Reading a series of nanobody variants against a bacterial DUF1653 protein

The target is a bacterial DUF1653 domain-containing protein: MVHREMSTIKPGIYKHYKNKNYKVLCEATHSESGETVVVYQCLYGDNSIWVRPKEMFLELVAVDGIKIPRFAYVSAVDEK

The starting nanobody, numbered sequentially along its chain, is: DVQLVESGGGLVQAGGSLRLSCAASGFTYDSYYDYWGRQAPGKGREWVSGIDSVGGNTAYASSVKGRFTISRDNAKNTLYLQMNNLKPEDTALYYCARLDFGINSTPIRYWGQGTQVTVSS

The predicted pose of the binder on its target:
Amino acid sequence: MVHREMSTIKPGIYKHYKNKNYKVLCEATHSESGETVVVYQCLYGDNSIWVRPKEMFLELVAVDGIKIPRFAYVSAVDEK
Amino acid sequence: DVQLVESGGGLVQAGGSLRLSCAASGFTYDSYYDYWGRQAPGKGREWVSGIDSVGGNTAYASSVKGRFTISRDNAKNTLYLQMNNLKPEDTALYYCARLDFGINSTPIRYWGQGTQVTVSS
Repeated sequence: MVHREMSTIKPGIYKHYKNKNYKVLCEATHSESGETVVVYQCLYGDNSIWVRPKEMFLELVAVDGIKIPRFAYVSAVDEK
Repeated sequence: DVQLVESGGGLVQAGGSLRLSCAASGFTYDSYYDYWGRQAPGKGREWVSGIDSVGGNTAYASSVKGRFTISRDNAKNTLYLQMNNLKPEDTALYYCARLDFGINSTPIRYWGQGTQVTVSS
């Protein structure tokens, strides 16, 4: 069993294991379930904003026989 | 000149322990994923354990859970694998790997040359 410690999500640019970039905006609390969710924005296509339970955001996924981060921190957001 | 260098392998009796080290140098990114793999003679590579650079999240293959512990000393830029209660089936060439993340590129995977662990019964 993988024991995952739930640290505070670092805001910034993250790379999904399918090689797409996202901007993590914040954590939020789902008002009905009480779950902590991560709020993030696609940095491609329509730039839509999505949410995902924090434990799923931080989870390792199997790719080509190894487990790697679903989302990996890449950098802070550059100021425009 | 990125480099990953493993050390700490050797011959050990079943039930014994070893601590492997992987010294990383030449890397410039702050965000990466480190892992240990192993390859037994005549077999394919097997992922053993991984640790990310943010939050310290770890994972283990089922065959080593409860016996192996991955850790990293960021001040020394060194990855460790503490291996306890070693078994003959743990005999393998152990290598460390780093997956570097860049904002505008496909992640780059680097591999060390490995350190041999031989567990005698």

All structures and binding outcomes here come from computed predictions, and none is measured.

The first candidate combines binder Ser31 to Tyr in CDR1 with Pro107 to Gln in CDR3. Ser31 hydrogen-bonds to the backbone of target Tyr73 and touches target Val74, while Pro107 rests against target Lys15. Predicted affinity is about maintained, so the start remains the working design. Tyr31 lies against target Tyr73 and Val74 without the hydrogen bond. Binder Gln107 and Tyr29 gain bonds to the backbones of target Tyr17 and Val74, respectively, which may compensate.

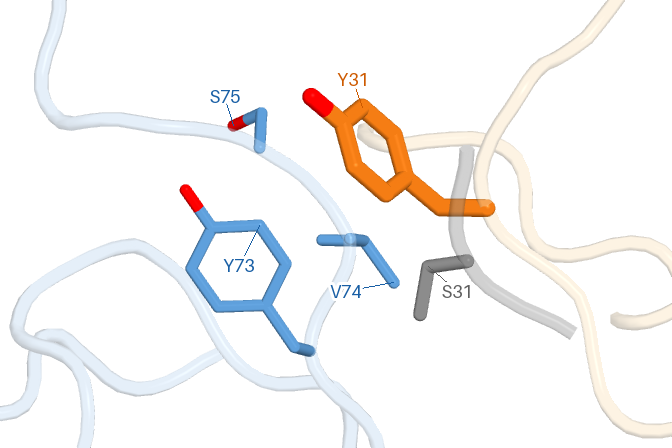
Ser31 to Tyr near target Tyr73 and Val74, with the old side chain gray, the new one orange and target residues blue. These views use one predicted model apiece and draw its polar contacts as dashes; some don't hold up in repeat predictions, and the text doesn't count them.

Ser31 to Asp, on its own, replaces the same hydrogen-bonding serine. It likely makes a looser binder than the working design. The variant cannot be placed reliably on the target, but aspartate's inability to donate a side-chain hydrogen bond is a plausible cause.

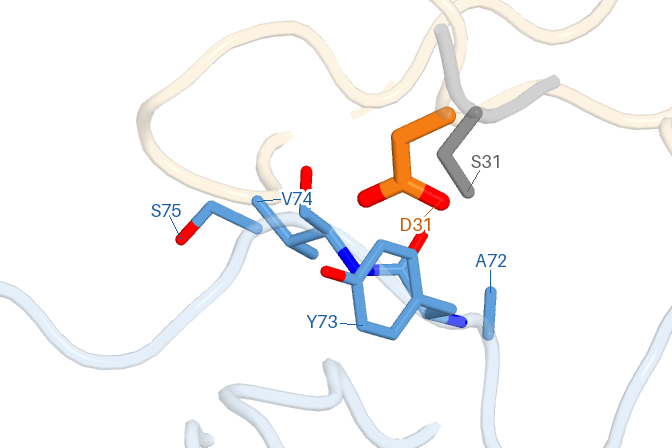
Ser31 to Asp, overlaid on the earlier design's pose, near target Tyr73 and Val74.

Gly55 to Leu changes a CDR2 residue with no consistent target contact. This candidate is predicted to outperform the working design and takes its place. Leu55 only grazes target Leu58, so any benefit may come from a little hydrophobic cover or a less flexible loop.

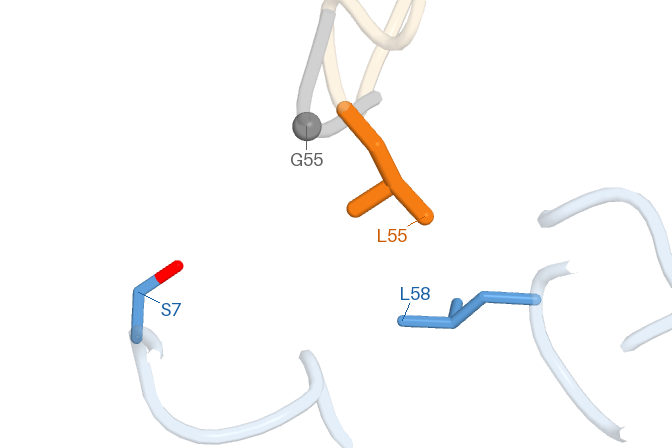
Gly55 to Leu near target Ser7 and Leu58.

Ile103 to His alters a CDR3 residue that sits against target Ile13 and bonds through its backbone to target Asn21. Predicted affinity decreases. His103 finds no stable partner, and binder Gly102 loses its backbone bond to target Lys15, suggesting that the more polar ring unsettles this stretch of loop.

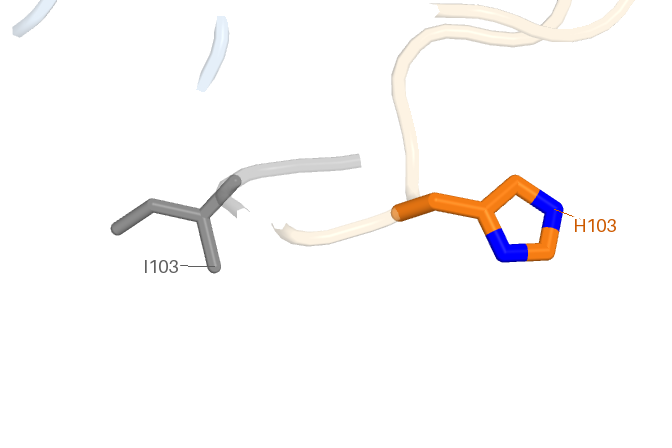
Ile103 to His, with the old binder overlaid on the new pose.

Tyr33 to Trp and Tyr35 to Phe come together in CDR1. Tyr33 covers target Leu60, Lys67, Ile68 and Pro69 and bonds to the Lys67 backbone, while Tyr35 touches target Ile66. The binder is likely neither tighter nor looser, and both tyrosines stay. Trp33 keeps the bond and most of the packing, and Phe35 still meets Ile66, so this largely hydrophobic patch seems to accept other aromatic rings.

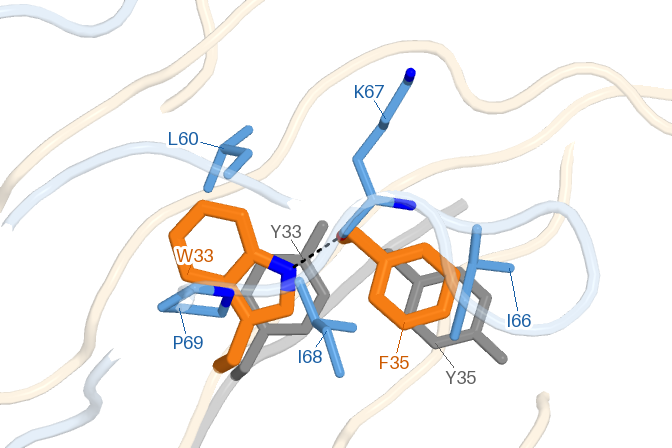
Tyr33 to Trp and Tyr35 to Phe near target Leu60 and Ile66 through Pro69.

Tyr33 to Gly removes the ring from that patch altogether. The modelled binder underperforms the working design by a wide margin. No dependable pose emerges, which fits the idea that an aromatic here anchors the interface.

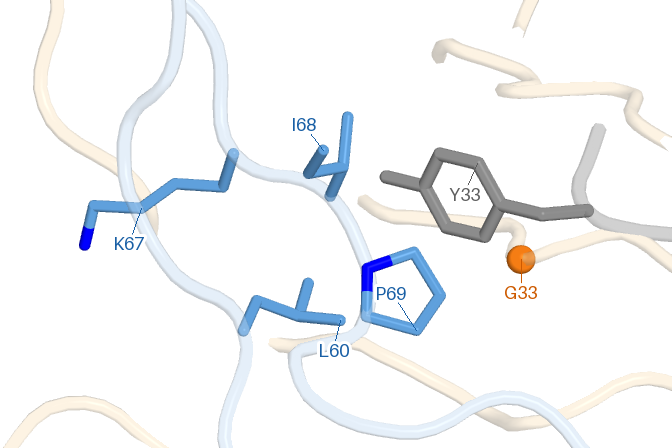
Tyr33 to Gly near target Leu60, Lys67, Ile68 and Pro69.

Gly102 to Ser changes a CDR3 residue whose backbone bonds to target Lys15. Predicted affinity increases, and Ser102 joins Leu55 in the working design. The bond persists and binder Ile103 loses its contact with target Ile13, so the contacts do not explain the gain. Serine may restrain the loop more than glycine does.

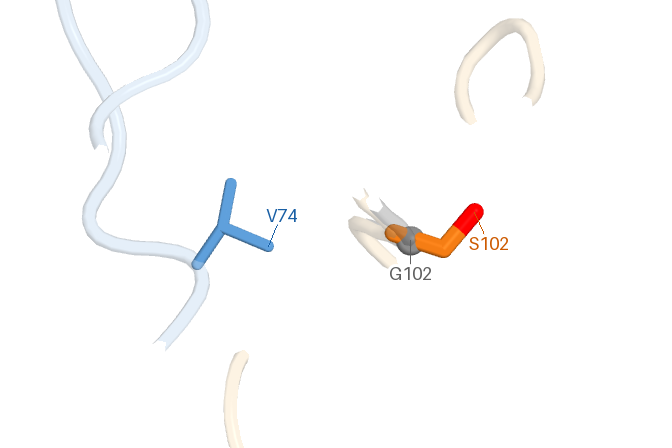
Gly102 to Ser near target Val74.

Ser31 to Leu replaces the serine that bonds to target Tyr73 and now nestles against both it and target Val74. This likely makes a much looser binder. Leu31 retains only the Val74 contact, suggesting that hydrophobic bulk is a poor substitute for the small hydrogen-bonding group.

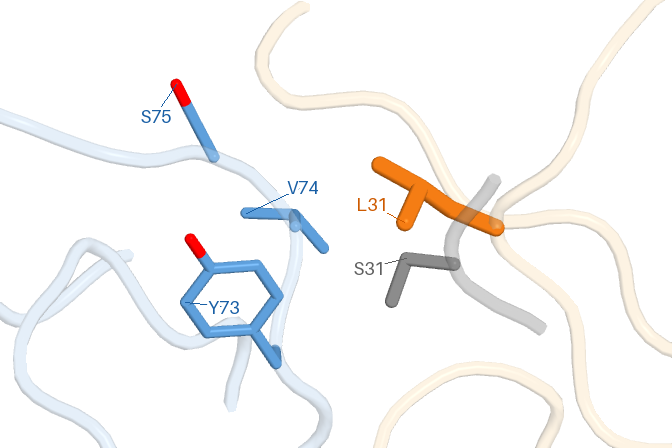
Ser31 to Leu near target Tyr73, Val74 and Ser75.

The next candidate pairs Leu55 to Trp with Ser102 to Gly. Leu55 brushes target Lys10, Tyr14 and Leu58, and the Ser102 backbone bonds to target Lys15. The pair is predicted to fall far short of the working design. Trp55 settles against target Ile9, Tyr14 and Leu58, and Gly102 keeps the bond, so closer packing is no guarantee of improvement. Undoing Ser102 probably costs something, but the tryptophan's share is not isolated.

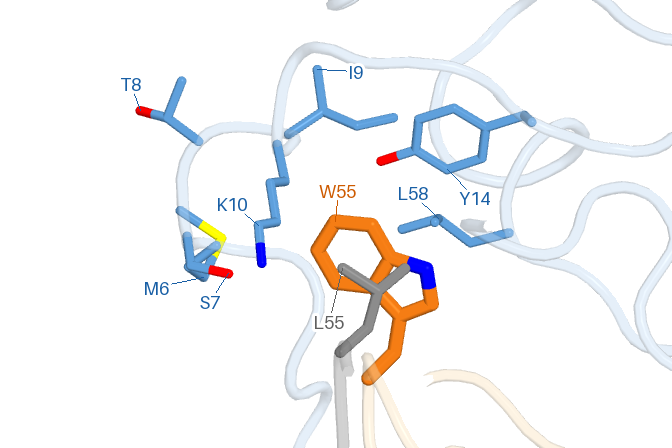
Leu55 to Trp near target Ile9, Lys10, Tyr14 and Leu58.

Tyr33 to Phe comes with Asn57 to Ser in CDR2. Tyr33 bonds to target Lys67 and lies along Lys67 through Pro69, while Asn57 touches target His3. Computed affinity holds roughly level, and neither replacement is kept. Phe33 lacks the bond and meets target Arg4, Leu60 and Pro69. Ser57 also touches Arg4, and binder Asp52 forms a salt bridge with it. These contacts near the target's N-terminus may offset the missing hydroxyl.

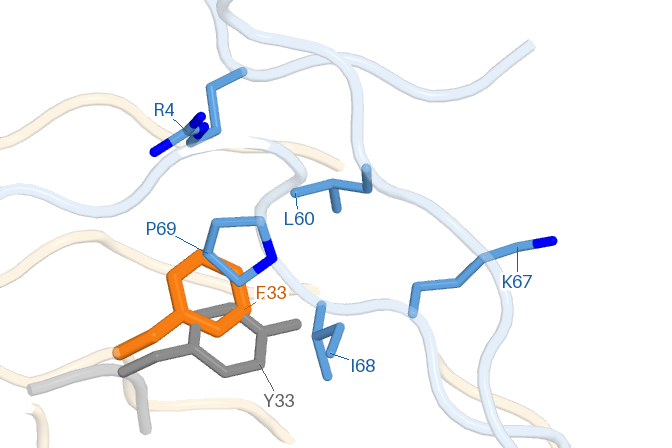
Tyr33 to Phe near target Arg4, Leu60, Lys67 and Pro69.

Ala59 to Ile in CDR2 is paired with Ser102 to Tyr. Ala59 touches target Met1 and Leu60, and Ser102 has its backbone bond to target Lys15. The result is likely a far looser binder. Ile59 keeps only Leu60, Tyr102 keeps its bond, and binder framework residue Trp47 loses a bond to the target Lys67 backbone. Crowding by either larger side chain could be responsible.

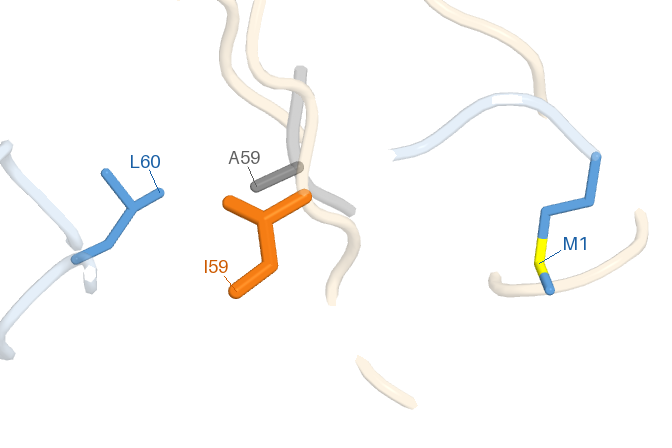
Ala59 to Ile near target Met1 and Leu60.

Ser102 to Asp puts a charge on that same partner of target Lys15. The candidate is predicted to perform like the working design, so serine stays. The backbone bond remains and binder Ile103 regains target Ile13, suggesting that serine's hydroxyl is not essential here.

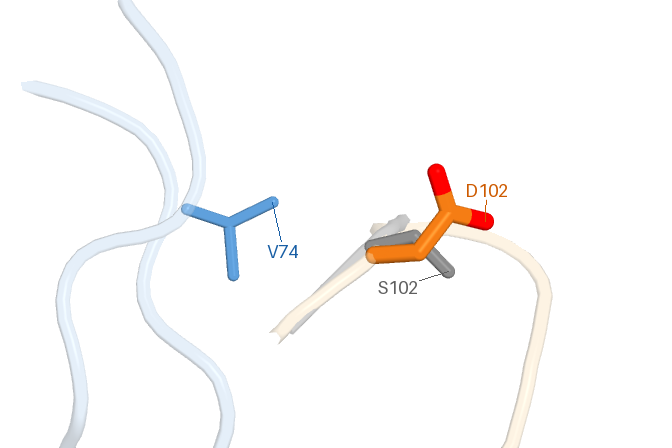
Ser102 to Asp near target Val74.

Leu55 to Gly accompanies Ser105 to Thr in CDR3. Leu55 skims target Lys10, Tyr14 and Leu58, and the Ser105 backbone bonds to target Lys15. Expected affinity drops. Thr105 preserves the bond, while Gly55 has no lasting contact. Losing leucine is the likelier cause, given its earlier benefit alone, though threonine may contribute.

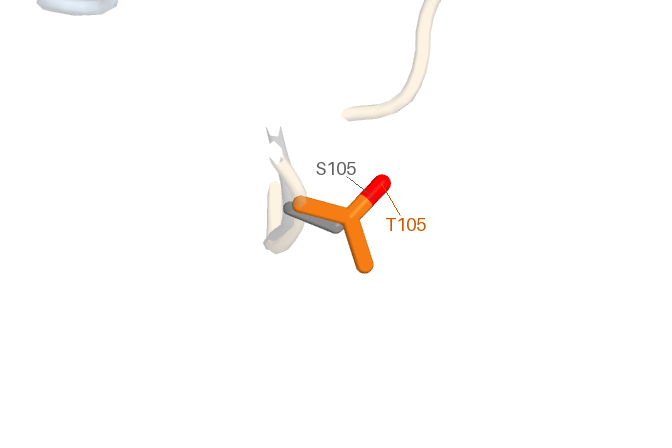
Ser105 to Thr in the binder.

Asp52 to Gln and Asn57 to Leu both fall in CDR2. Asp52 has no regular partner, and Asn57 touches target His3. Together they likely make a much tighter binder, which becomes the working design. Gln52 reaches target Pro69, Leu57 meets target Leu58, and binder Leu55 now presses against target Lys10 and Tyr73. Removing a charge and adding hydrophobic surface may seat the loop better, although neither replacement can be credited alone.

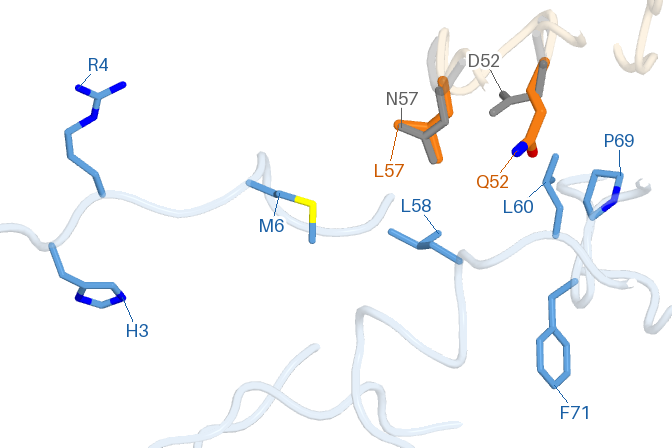
Asp52 to Gln and Asn57 to Leu near target His3, Leu58 and Pro69.

Ser31 to Asp is tried on this new background, where serine still bonds to target Tyr73 and contacts it and target Val74. The modelled binder greatly underperforms the working design. Asp31 touches both residues but lacks the bond, again pointing to a need for a donor, and perhaps a penalty for placing a charge here.

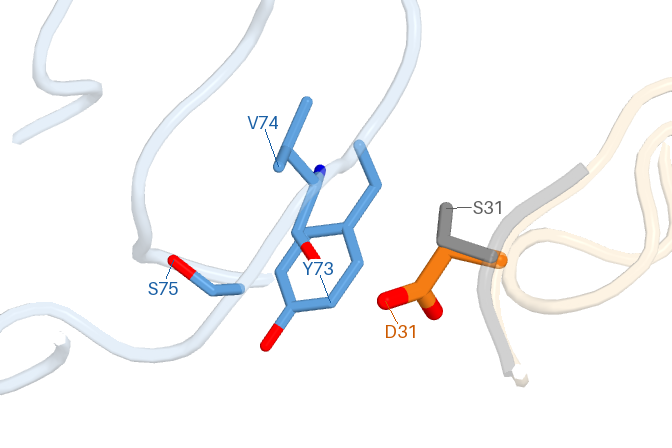
Ser31 to Asp near target Tyr73, Val74 and Ser75.

Arg109 to Leu changes a CDR3 residue in glancing contact with target Ile66 and Ile68. Predicted affinity is essentially unchanged, and arginine stays. Leu109 makes no persistent contact, so the position appears peripheral.

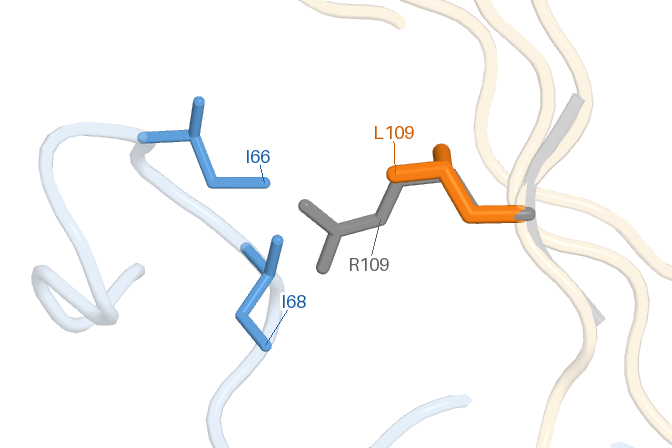
Arg109 to Leu near target Ile66 and Ile68.

Leu55 to Lys is combined with Pro107 to Ala. Leu55 lies against target Lys10 and Tyr73, and Pro107 against target Lys15. The pair likely makes the binder far looser. Lys55 bonds instead to the target Thr8 backbone, and Ala107 only brushes target Lys15 and Asn19. Binder Val54 and Leu57 lose target Lys10 and Leu58, respectively, and binder Ile103 loses a backbone bond to target Lys15. Charge repulsion near Lys10, a floppier CDR3, or both could account for this.

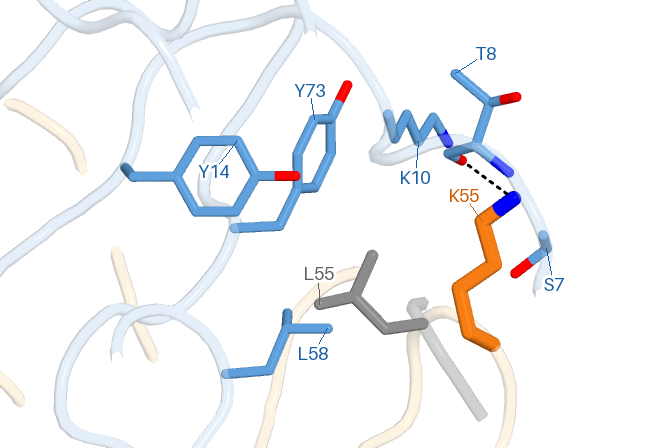
Leu55 to Lys near target Thr8, Lys10 and Tyr73.

The best design overall carries Asp52 to Gln, Gly55 to Leu, Asn57 to Leu and Gly102 to Ser. Its interface is modelled with confidence, and it is predicted to bind far better than the start.

Its sequence is: DVQLVESGGGLVQAGGSLRLSCAASGFTYDSYYDYWGRQAPGKGREWVSGIQSVLGLTAYASSVKGRFTISRDNAKNTLYLQMNNLKPEDTALYYCARLDFSINSTPIRYWGQGTQVTVSS

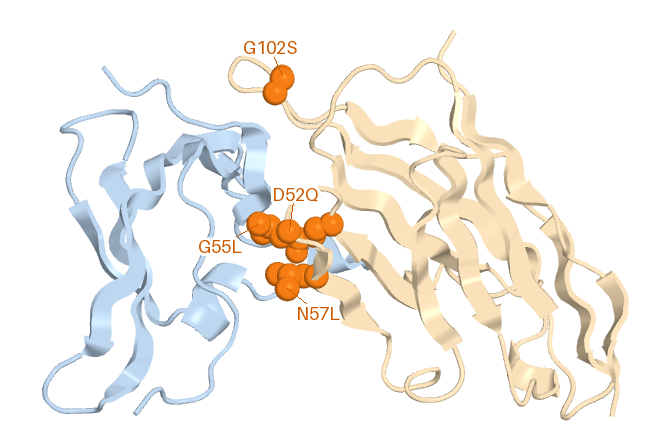
The final complex, with the target pale blue, the binder pale orange and side chains that differ from the start as orange spheres.

Against this target, the predictions favor a small hydrogen-bond donor at binder position 31, facing the target Tyr73 backbone, and an aromatic at 33 over target Pro69, with binder Tyr35 and Trp47 covering target Ile66. In CDR2 they favor leucine at 55 and the Gln52 and Leu57 pair, which together reach target Lys10, Leu58, Pro69 and Tyr73. CDR3 holds target Lys15 and Asn21 mainly through its backbone, and does best with serine or aspartate at 102 and isoleucine kept at 103.

The predictions argue against aspartate or leucine at binder position 31, glycine at 33 and histidine at 103. Tryptophan or lysine at 55, isoleucine at 59, tyrosine at 102 and alanine at 107 also deserve caution, though each appears only alongside another replacement.